# Fitting a helical minibinder to a phage tail assembly protein

A proline sits in a loop of a phage tail assembly protein from Pseudomonadota, beside a patch of phenylalanine, leucine and methionine side chains. This protein is our target, and a 94-residue minibinder lays its third helix across the patch.

Target sequence: MTLAKRIAAKRADQQRGFSDVEEWGEADNPLRLYFTQVSARDIEKVQRKYPNFLAEPSMSAMVEMIIVKSEDEDGEKAFTLEDKSILLGEPVNVIAKVFGSIFDTDSPEDHLKN

Starting binder: SEAIAEMRREAIEFFSEALEKAKDPEIRKQIEEIGDLALEALERARKKEEELIKAGDKEALEDLYFYLSIVGKMLASIVRLLLRTDEAIAAAAQ

Here is the predicted structure of the unmutated complex.
Amino acid sequence: MTLAKRIAAKRADQQRGFSDVEEWGEADNPLRLYFTQVSARDIEKVQRKYPNFLAEPSMSAMVEMIIVKSEDEDGEKAFTLEDKSILLGEPVNVIAKVFGSIFDTDSPEDHLKN
Amino acid sequence: SEAIAEMRREAIEFFSEALEKAKDPEIRKQIEEIGDLALEALERARKKEEELIKAGDKEALEDLYFYLSIVGKMLASIVRLLLRTDEAIAAAAQ
């Protein structure tokens, strides 16, 4: 097994982080979004559309990252690009909270605290 | 202000610690470039903070601080990704 394949296999075994989004859920049932660890490819996808993403992310860039990273429980994409205009209608604090949650995957044991 | 000065101290400490860990020259260069972006952003934020204080716009000040905290989370995550890559490179060299 090559080094690159060993790196990929180790990453594939990692547990996903998650965030419970009360604002997008139903009564007493927050919507849970799941996130794999942020990869170089994820950053590149967003940076291609928003070249200034790392220095000064806009709301549009944050929403793009949310679409790229958000999964449901089954590992399927929670959003598509068609959802962008809908997500851009959401309160700034909700978008920023979800965006920040994507980057809160430092400890697997902390996934229960989201 | 004290808020931005504290953010700057935390950033300097974080990037210094990351550079103490990183061994690969290209990884170190990338961490340094991100550090430069962060410090430049904090300098722009200090100037913006001055303008908002003079205008008395407390809501915009809170928005500025919140935005900086989110950007800080993103940059820290990217540096941690770089450090993980550095560790893999070091492991392969053994």

All structures and outcomes here are computed rather than measured, so the predicted effects on binding may not hold. Every mutation is in the binder, and each mutant is compared with the parent, the best design up to that point.

## Along helix 3

What does Glu59Gln do? The binder's Glu59, on helix 3, has no lasting contact with the target.

Result: The mutant ranks about level, and the parent stays. Gln59 finds no steady partner either, so this charge seems to matter little.

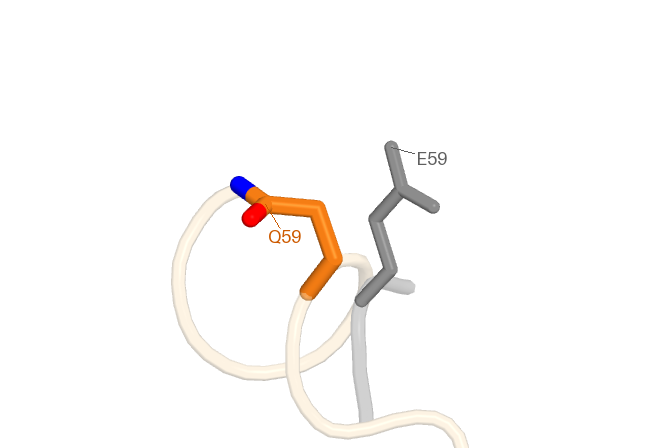
Glu59Gln, with the old side chain gray and the new one orange; target residues, blue in these close-ups, are too distant to appear here. The close-ups each come from a single predicted structure, whose polar contacts are dashed; the text goes by what most predictions agree on, which may be fewer bonds.

How does Phe66Trp + Met74Val fare? Phe66 rests on the target's Ala96, while Met74 reaches among its Phe53, Leu54, Pro57, Phe99 and Phe103.

Result: The pair is predicted to bind worse and cannot be placed reliably. Short, branched valine may underfill the hydrophobic pocket, or tryptophan may crowd the target's helix.

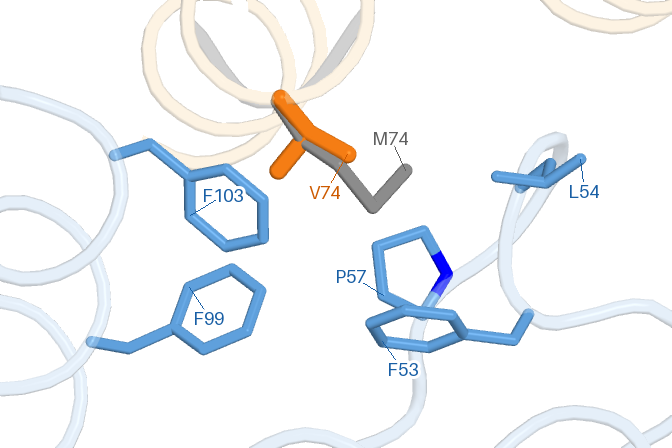
Met74Val among target residues Phe53, Leu54, Pro57, Phe99 and Phe103.

What about Tyr67His + Leu81Asp? Tyr67 lies against the target's Pro57 and Met62 and hydrogen bonds to the proline's backbone. Leu81 touches the target's Ser39.

Result: This mutant ranks lower, and its position on the target is uncertain. Both mutations give up nonpolar surface, and aspartate is costly to pull out of water, so either could be responsible.

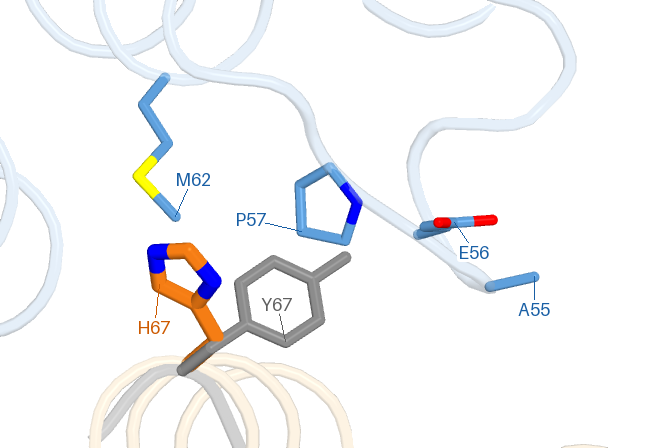
Tyr67His laid onto the parent's pose, near target Ala55, Glu56, Pro57 and Met62.

What happens with Met74Phe alone? The methionine fills the pocket lined by the target's Leu54, Pro57 and phenylalanines.

Result: Predicted binding is worse, with no dependable model of the complex. Phenylalanine is also hydrophobic, so the likely problem is shape: a rigid ring cannot bend into place as methionine can.

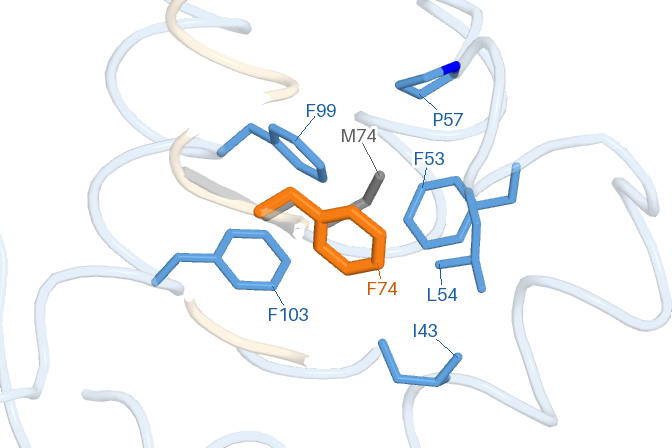
Met74Phe laid onto the parent's pose, among target Ile43, Phe53, Leu54, Pro57, Phe99 and Phe103.

How does Arg80Phe compare? Arg80 leans on the target's Asp106 and forms a salt bridge with it.

Result: It ranks lower, and no clear binding arrangement emerges. Phenylalanine cannot pair with a carboxylate, so losing the salt bridge is a plausible cause.

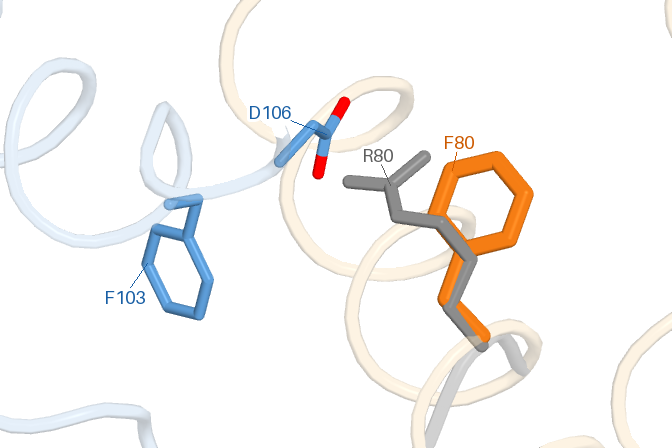
Arg80Phe laid onto the parent's pose, beside target Phe103 and Asp106.

What comes of Glu59Gln + Phe66Ala? Glu59 has no steady partner, and the Phe66 ring meets the target's Ala96.

Result: The mutant is predicted to bind better and becomes the parent. Neither new residue holds a steady contact, but the binder's Ile70 now reaches target Ala96, and its Leu81 reaches target Ala40. Since Glu59Gln alone is neutral, Phe66Ala probably deserves the credit. Removing the ring may let the helix settle closer.

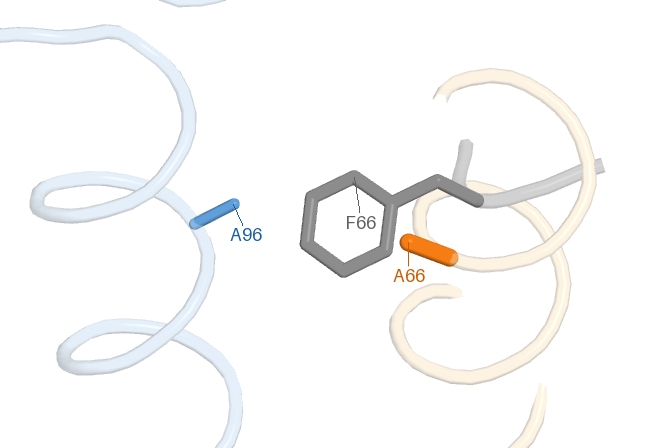
Phe66Ala opposite target Ala96.

## Around the target's proline loop

What does Leu37Tyr do? Leu37, on the binder's helix 2, only grazes the target's Leu54 and Ala55.

Result: The mutant ranks far lower and has no trustworthy placement. The larger side chain may lack room among its present neighbors.

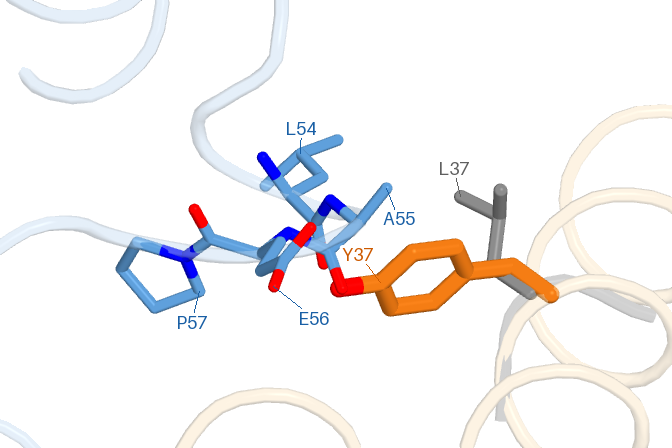
Leu37Tyr laid onto the parent's pose, near target Leu54, Ala55, Glu56 and Pro57.

And Val71Ser? Val71, on helix 3, sits against the target's Pro57.

Result: It is predicted to bind far worse, leaving the complex poorly defined. Serine is smaller and polar, so it probably makes a poor cover for the proline's hydrocarbon ring.

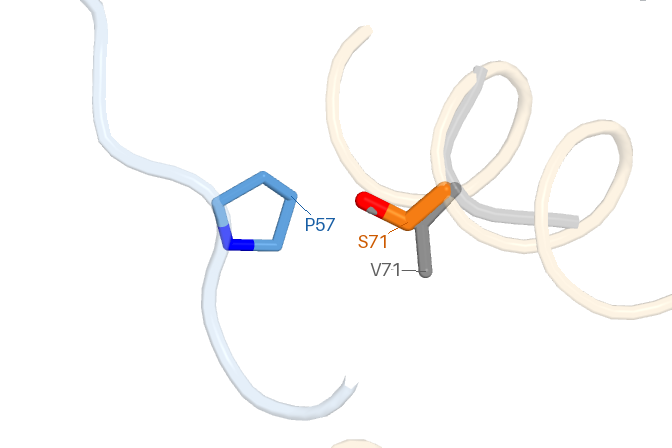
Val71Ser beside target Pro57.

How does Leu37Tyr + Asp63Asn fare? Leu37 brushes the target's Leu54 and Ala55, while Asp63, on helix 3, makes no consistent contact.

Result: The pair ranks far lower, without a reliable fit to inspect. Neutralizing Asp63 evidently does not offset whatever the tyrosine disturbs.

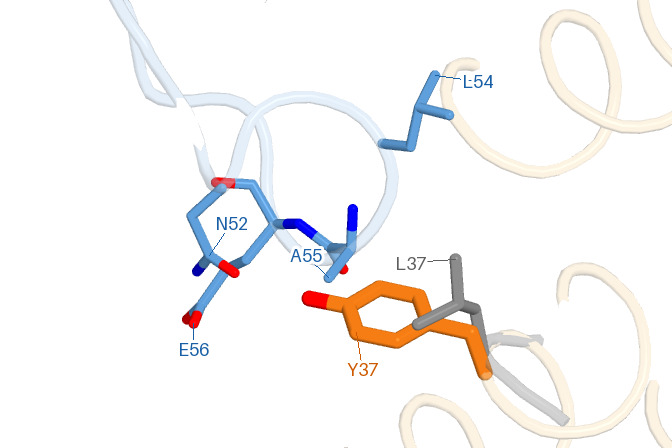
Leu37Tyr laid onto the parent's pose, near target Asn52, Leu54, Ala55 and Glu56.

What about Leu37Tyr + Leu75Arg? Both leucines meet the target's Leu54, Leu37 lightly from helix 2 and Leu75 more firmly from helix 3.

Result: This mutant is predicted to bind far better and becomes the parent. Tyr37 lies against the target's Leu54 and Ala55, and Arg75 hydrogen bonds to the backbone of both. Elsewhere, the binder's Ile34 meets target Leu54, its Arg44 forms a salt bridge with target Glu56, and its Lys73 touches target Gly100.

Tyrosine alone ranks far lower, so its effect depends on position 75. Perhaps replacing Leu75 makes room for the ring, though Leu75Arg is not tested by itself.

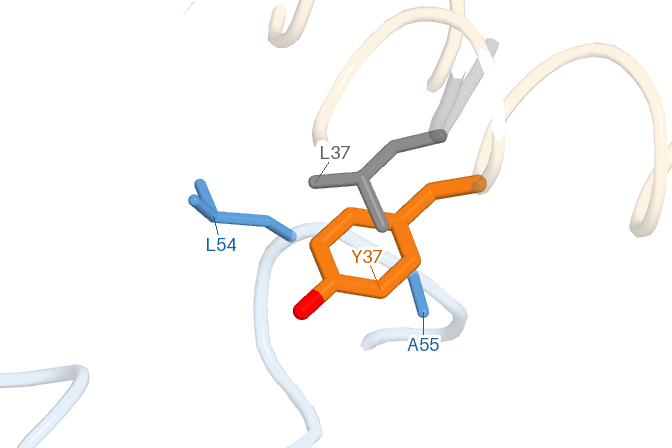
Leu37Tyr with target Leu54 and Ala55.

## The middle of helix 3

What happens with Ile70Ala? Ile70 presses against Ala96 and Phe99 on a target helix.

Result: The mutant ranks higher and takes over as parent. Ala70 keeps only the Ala96 contact, but the binder's Asp63, Ala66 and Tyr67 gain packing against the target's Val92, Asn93 and Pro57, respectively. As at position 66, less bulk probably lets the helices draw together.

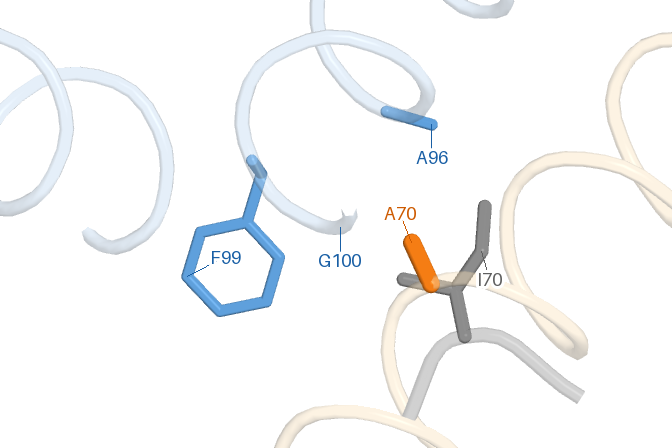
Ile70Ala facing target Ala96, Phe99 and Gly100.

How does Tyr67Glu + Ala70Lys compare? Tyr67 now spans the target's Pro57, Met59 and Met62 and keeps its backbone hydrogen bond. Ala70 touches target Ala96.

Result: Predicted binding is far worse, and the binder has no convincing placement. Both mutations put charges against largely nonpolar surface, a likely penalty, although their shares cannot be separated.

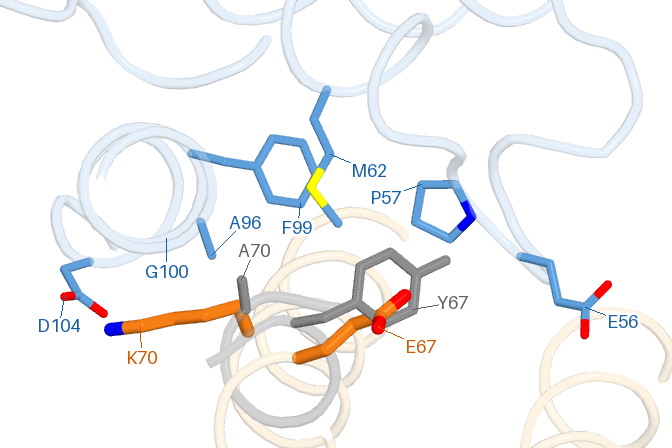
Tyr67Glu + Ala70Lys with target Glu56, Pro57, Met62, Ala96, Phe99, Gly100 and Asp104.

## The pocket and its rim

What does Lys21Arg + Tyr37His do? Lys21, on helix 1, has no regular partner, while Tyr37 covers the target's Leu54 and Ala55.

Result: The ranking hardly moves, so the parent stays. His37 covers the same residues, and Arg21 reaches target Leu112. A smaller ring appears adequate at position 37 in this setting.

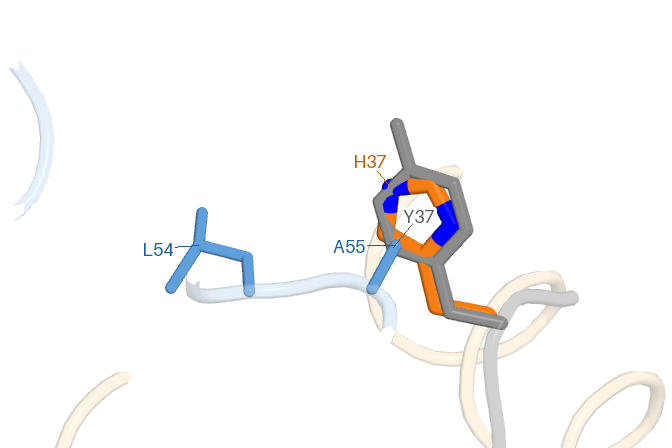
Tyr37His beside target Leu54 and Ala55.

What comes of Asp63Val + Met74Ile? Asp63 touches the target's Val92, and Met74 still occupies the phenylalanine-lined pocket.

Result: The pair ranks far lower and yields no credible complex. Branched isoleucine may fit the pocket poorly, in keeping with the other Met74 replacements, but Asp63Val could also contribute.

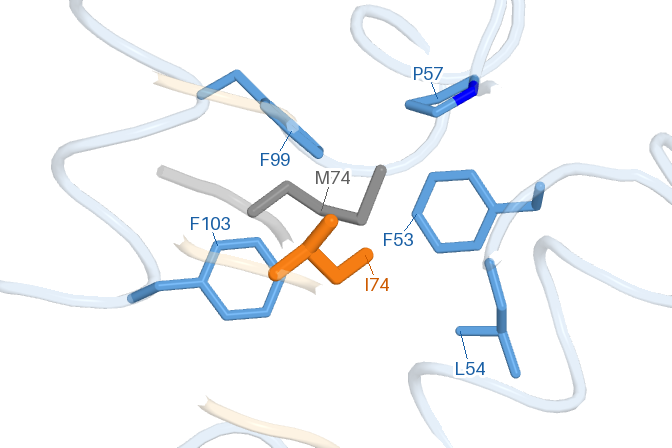
Met74Ile among target Phe53, Leu54, Pro57, Phe99 and Phe103.

How about Ile34Asn + Lys73Asn? Ile34, on helix 2, now only skims the target's Leu54. Lys73 lies across target Gly100 and forms a salt bridge with target Asp104.

Result: Predicted binding is about the same, and the parent is kept. Asn34 has no stable contact, while Asn73 hydrogen bonds to the target's Asp104 and Gly100 backbone. Those bonds may compensate for the lost salt bridge.

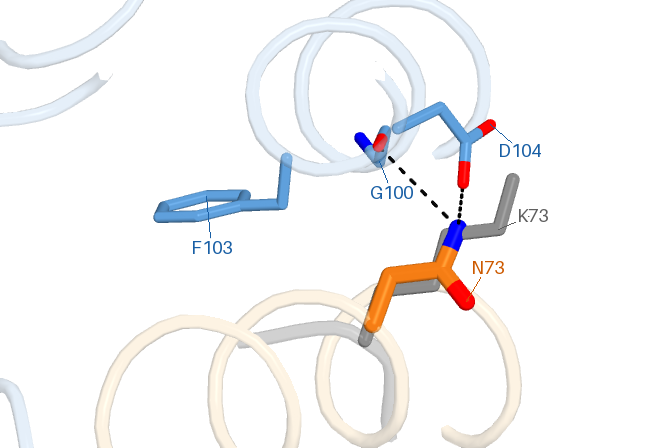
Lys73Asn near target Gly100, Phe103 and Asp104.

What happens with Arg75Asn? Arg75 donates hydrogen bonds to the backbone of the target's Leu54 and Ala55.

Result: The mutant ranks about level and is not carried forward. Asn75 makes no steady contact, but the binder's Arg44 now bonds to the backbone of target Ala55 and rests on target Glu56, while its Ser77 bonds to target Asp106. The Arg75 bonds thus look replaceable, and the earlier gain may owe more to removing leucine than to adding arginine.

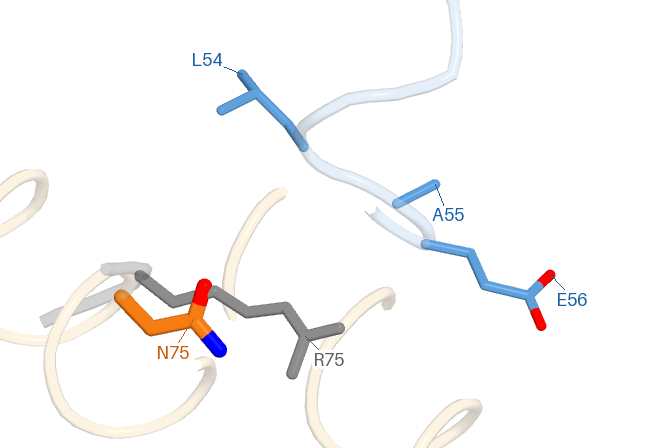
Arg75Asn beside target Leu54, Ala55 and Glu56.

## Facing the target's Ala96 helix

How does Tyr67Val + Ala70Gly fare? Tyr67 contacts the target's Pro57, Met59 and Met62, and Ala70 sits on its Ala96.

Result: There is little change in rank, and the parent remains. Val67 only brushes target Met62, Val92 and Ala96, as Gly70 does target Ala96, Phe99 and Gly100. These faint contacts do not explain why losing the tyrosine's packing and hydrogen bond costs so little.

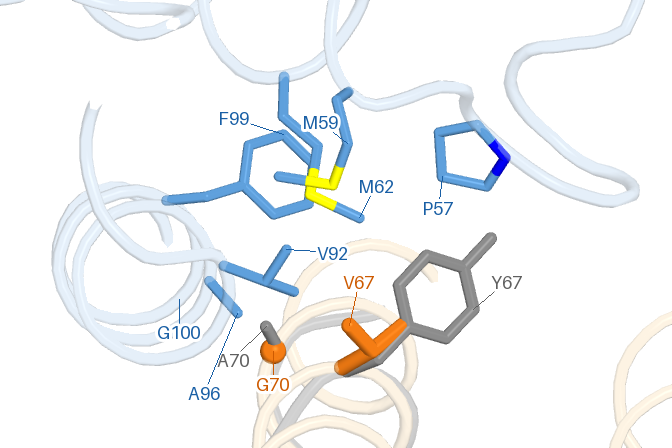
Tyr67Val + Ala70Gly with target Pro57, Met59, Met62, Val92, Ala96, Phe99 and Gly100.

What does Phe14Ile + Ala66Arg do? Phe14, on helix 1, makes glancing contact with the target's Asn114, and Ala66 meets its Asn93.

Result: The mutant is predicted to bind about as well as the parent, which stays. Ile14 has no lasting contact, Arg66 lies along target Asn93 and Ala96, and the binder's Ser77 gains a hydrogen bond to target Asp106. Position 66 apparently accepts a long, flexible side chain, so phenylalanine's drawback may be its rigid bulk.

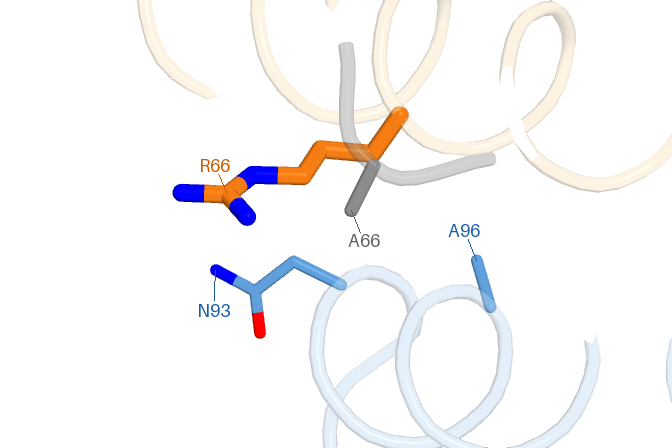
Ala66Arg next to target Asn93 and Ala96.

## What this target wants

The best design overall carries Leu37Tyr + Glu59Gln + Phe66Ala + Ile70Ala + Leu75Arg. It ranks far higher than the starting binder, and its interface is predicted with confidence.

Final binder: SEAIAEMRREAIEFFSEALEKAKDPEIRKQIEEIGDYALEALERARKKEEELIKAGDKQALEDLYAYLSAVGKMRASIVRLLLRTDEAIAAAAQ

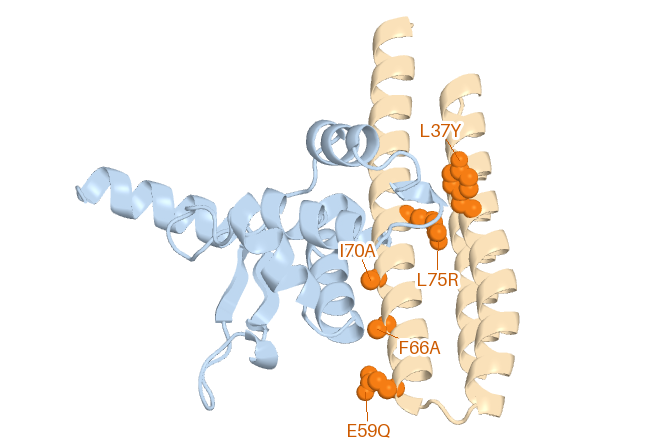
The whole final complex, with the target pale blue, the binder pale orange and side chains that differ from the start as orange spheres.

The predictions favor a hydrophobic center on the binder's helix 3: flexible Met74 in the target's phenylalanine-lined pocket and nonpolar Val71 on its Pro57. Every mutant that replaces either ranks lower. The binder's Tyr67 also covers that proline, though valine is tolerated there alongside Gly70. Ser77 and Ile78 extend the binder's contact surface but go untested.

Opposite the target's Ala96 helix, the predictions prefer a small residue at binder position 70 and a small or flexible one at 66. Beside target Leu54 and Ala55, they favor a ring at binder position 37, provided 75 holds a polar residue such as arginine or asparagine. The target's acidic Asp104 and Asp106 suit polar partners: lysine or asparagine at binder position 73 and arginine at 80.

In the binder, the predictions argue against rigid or branched replacements for Met74, serine at 71, aromatic rings at 66 or 80, charges placed together at 67 and 70, and Tyr37 while Leu75 remains.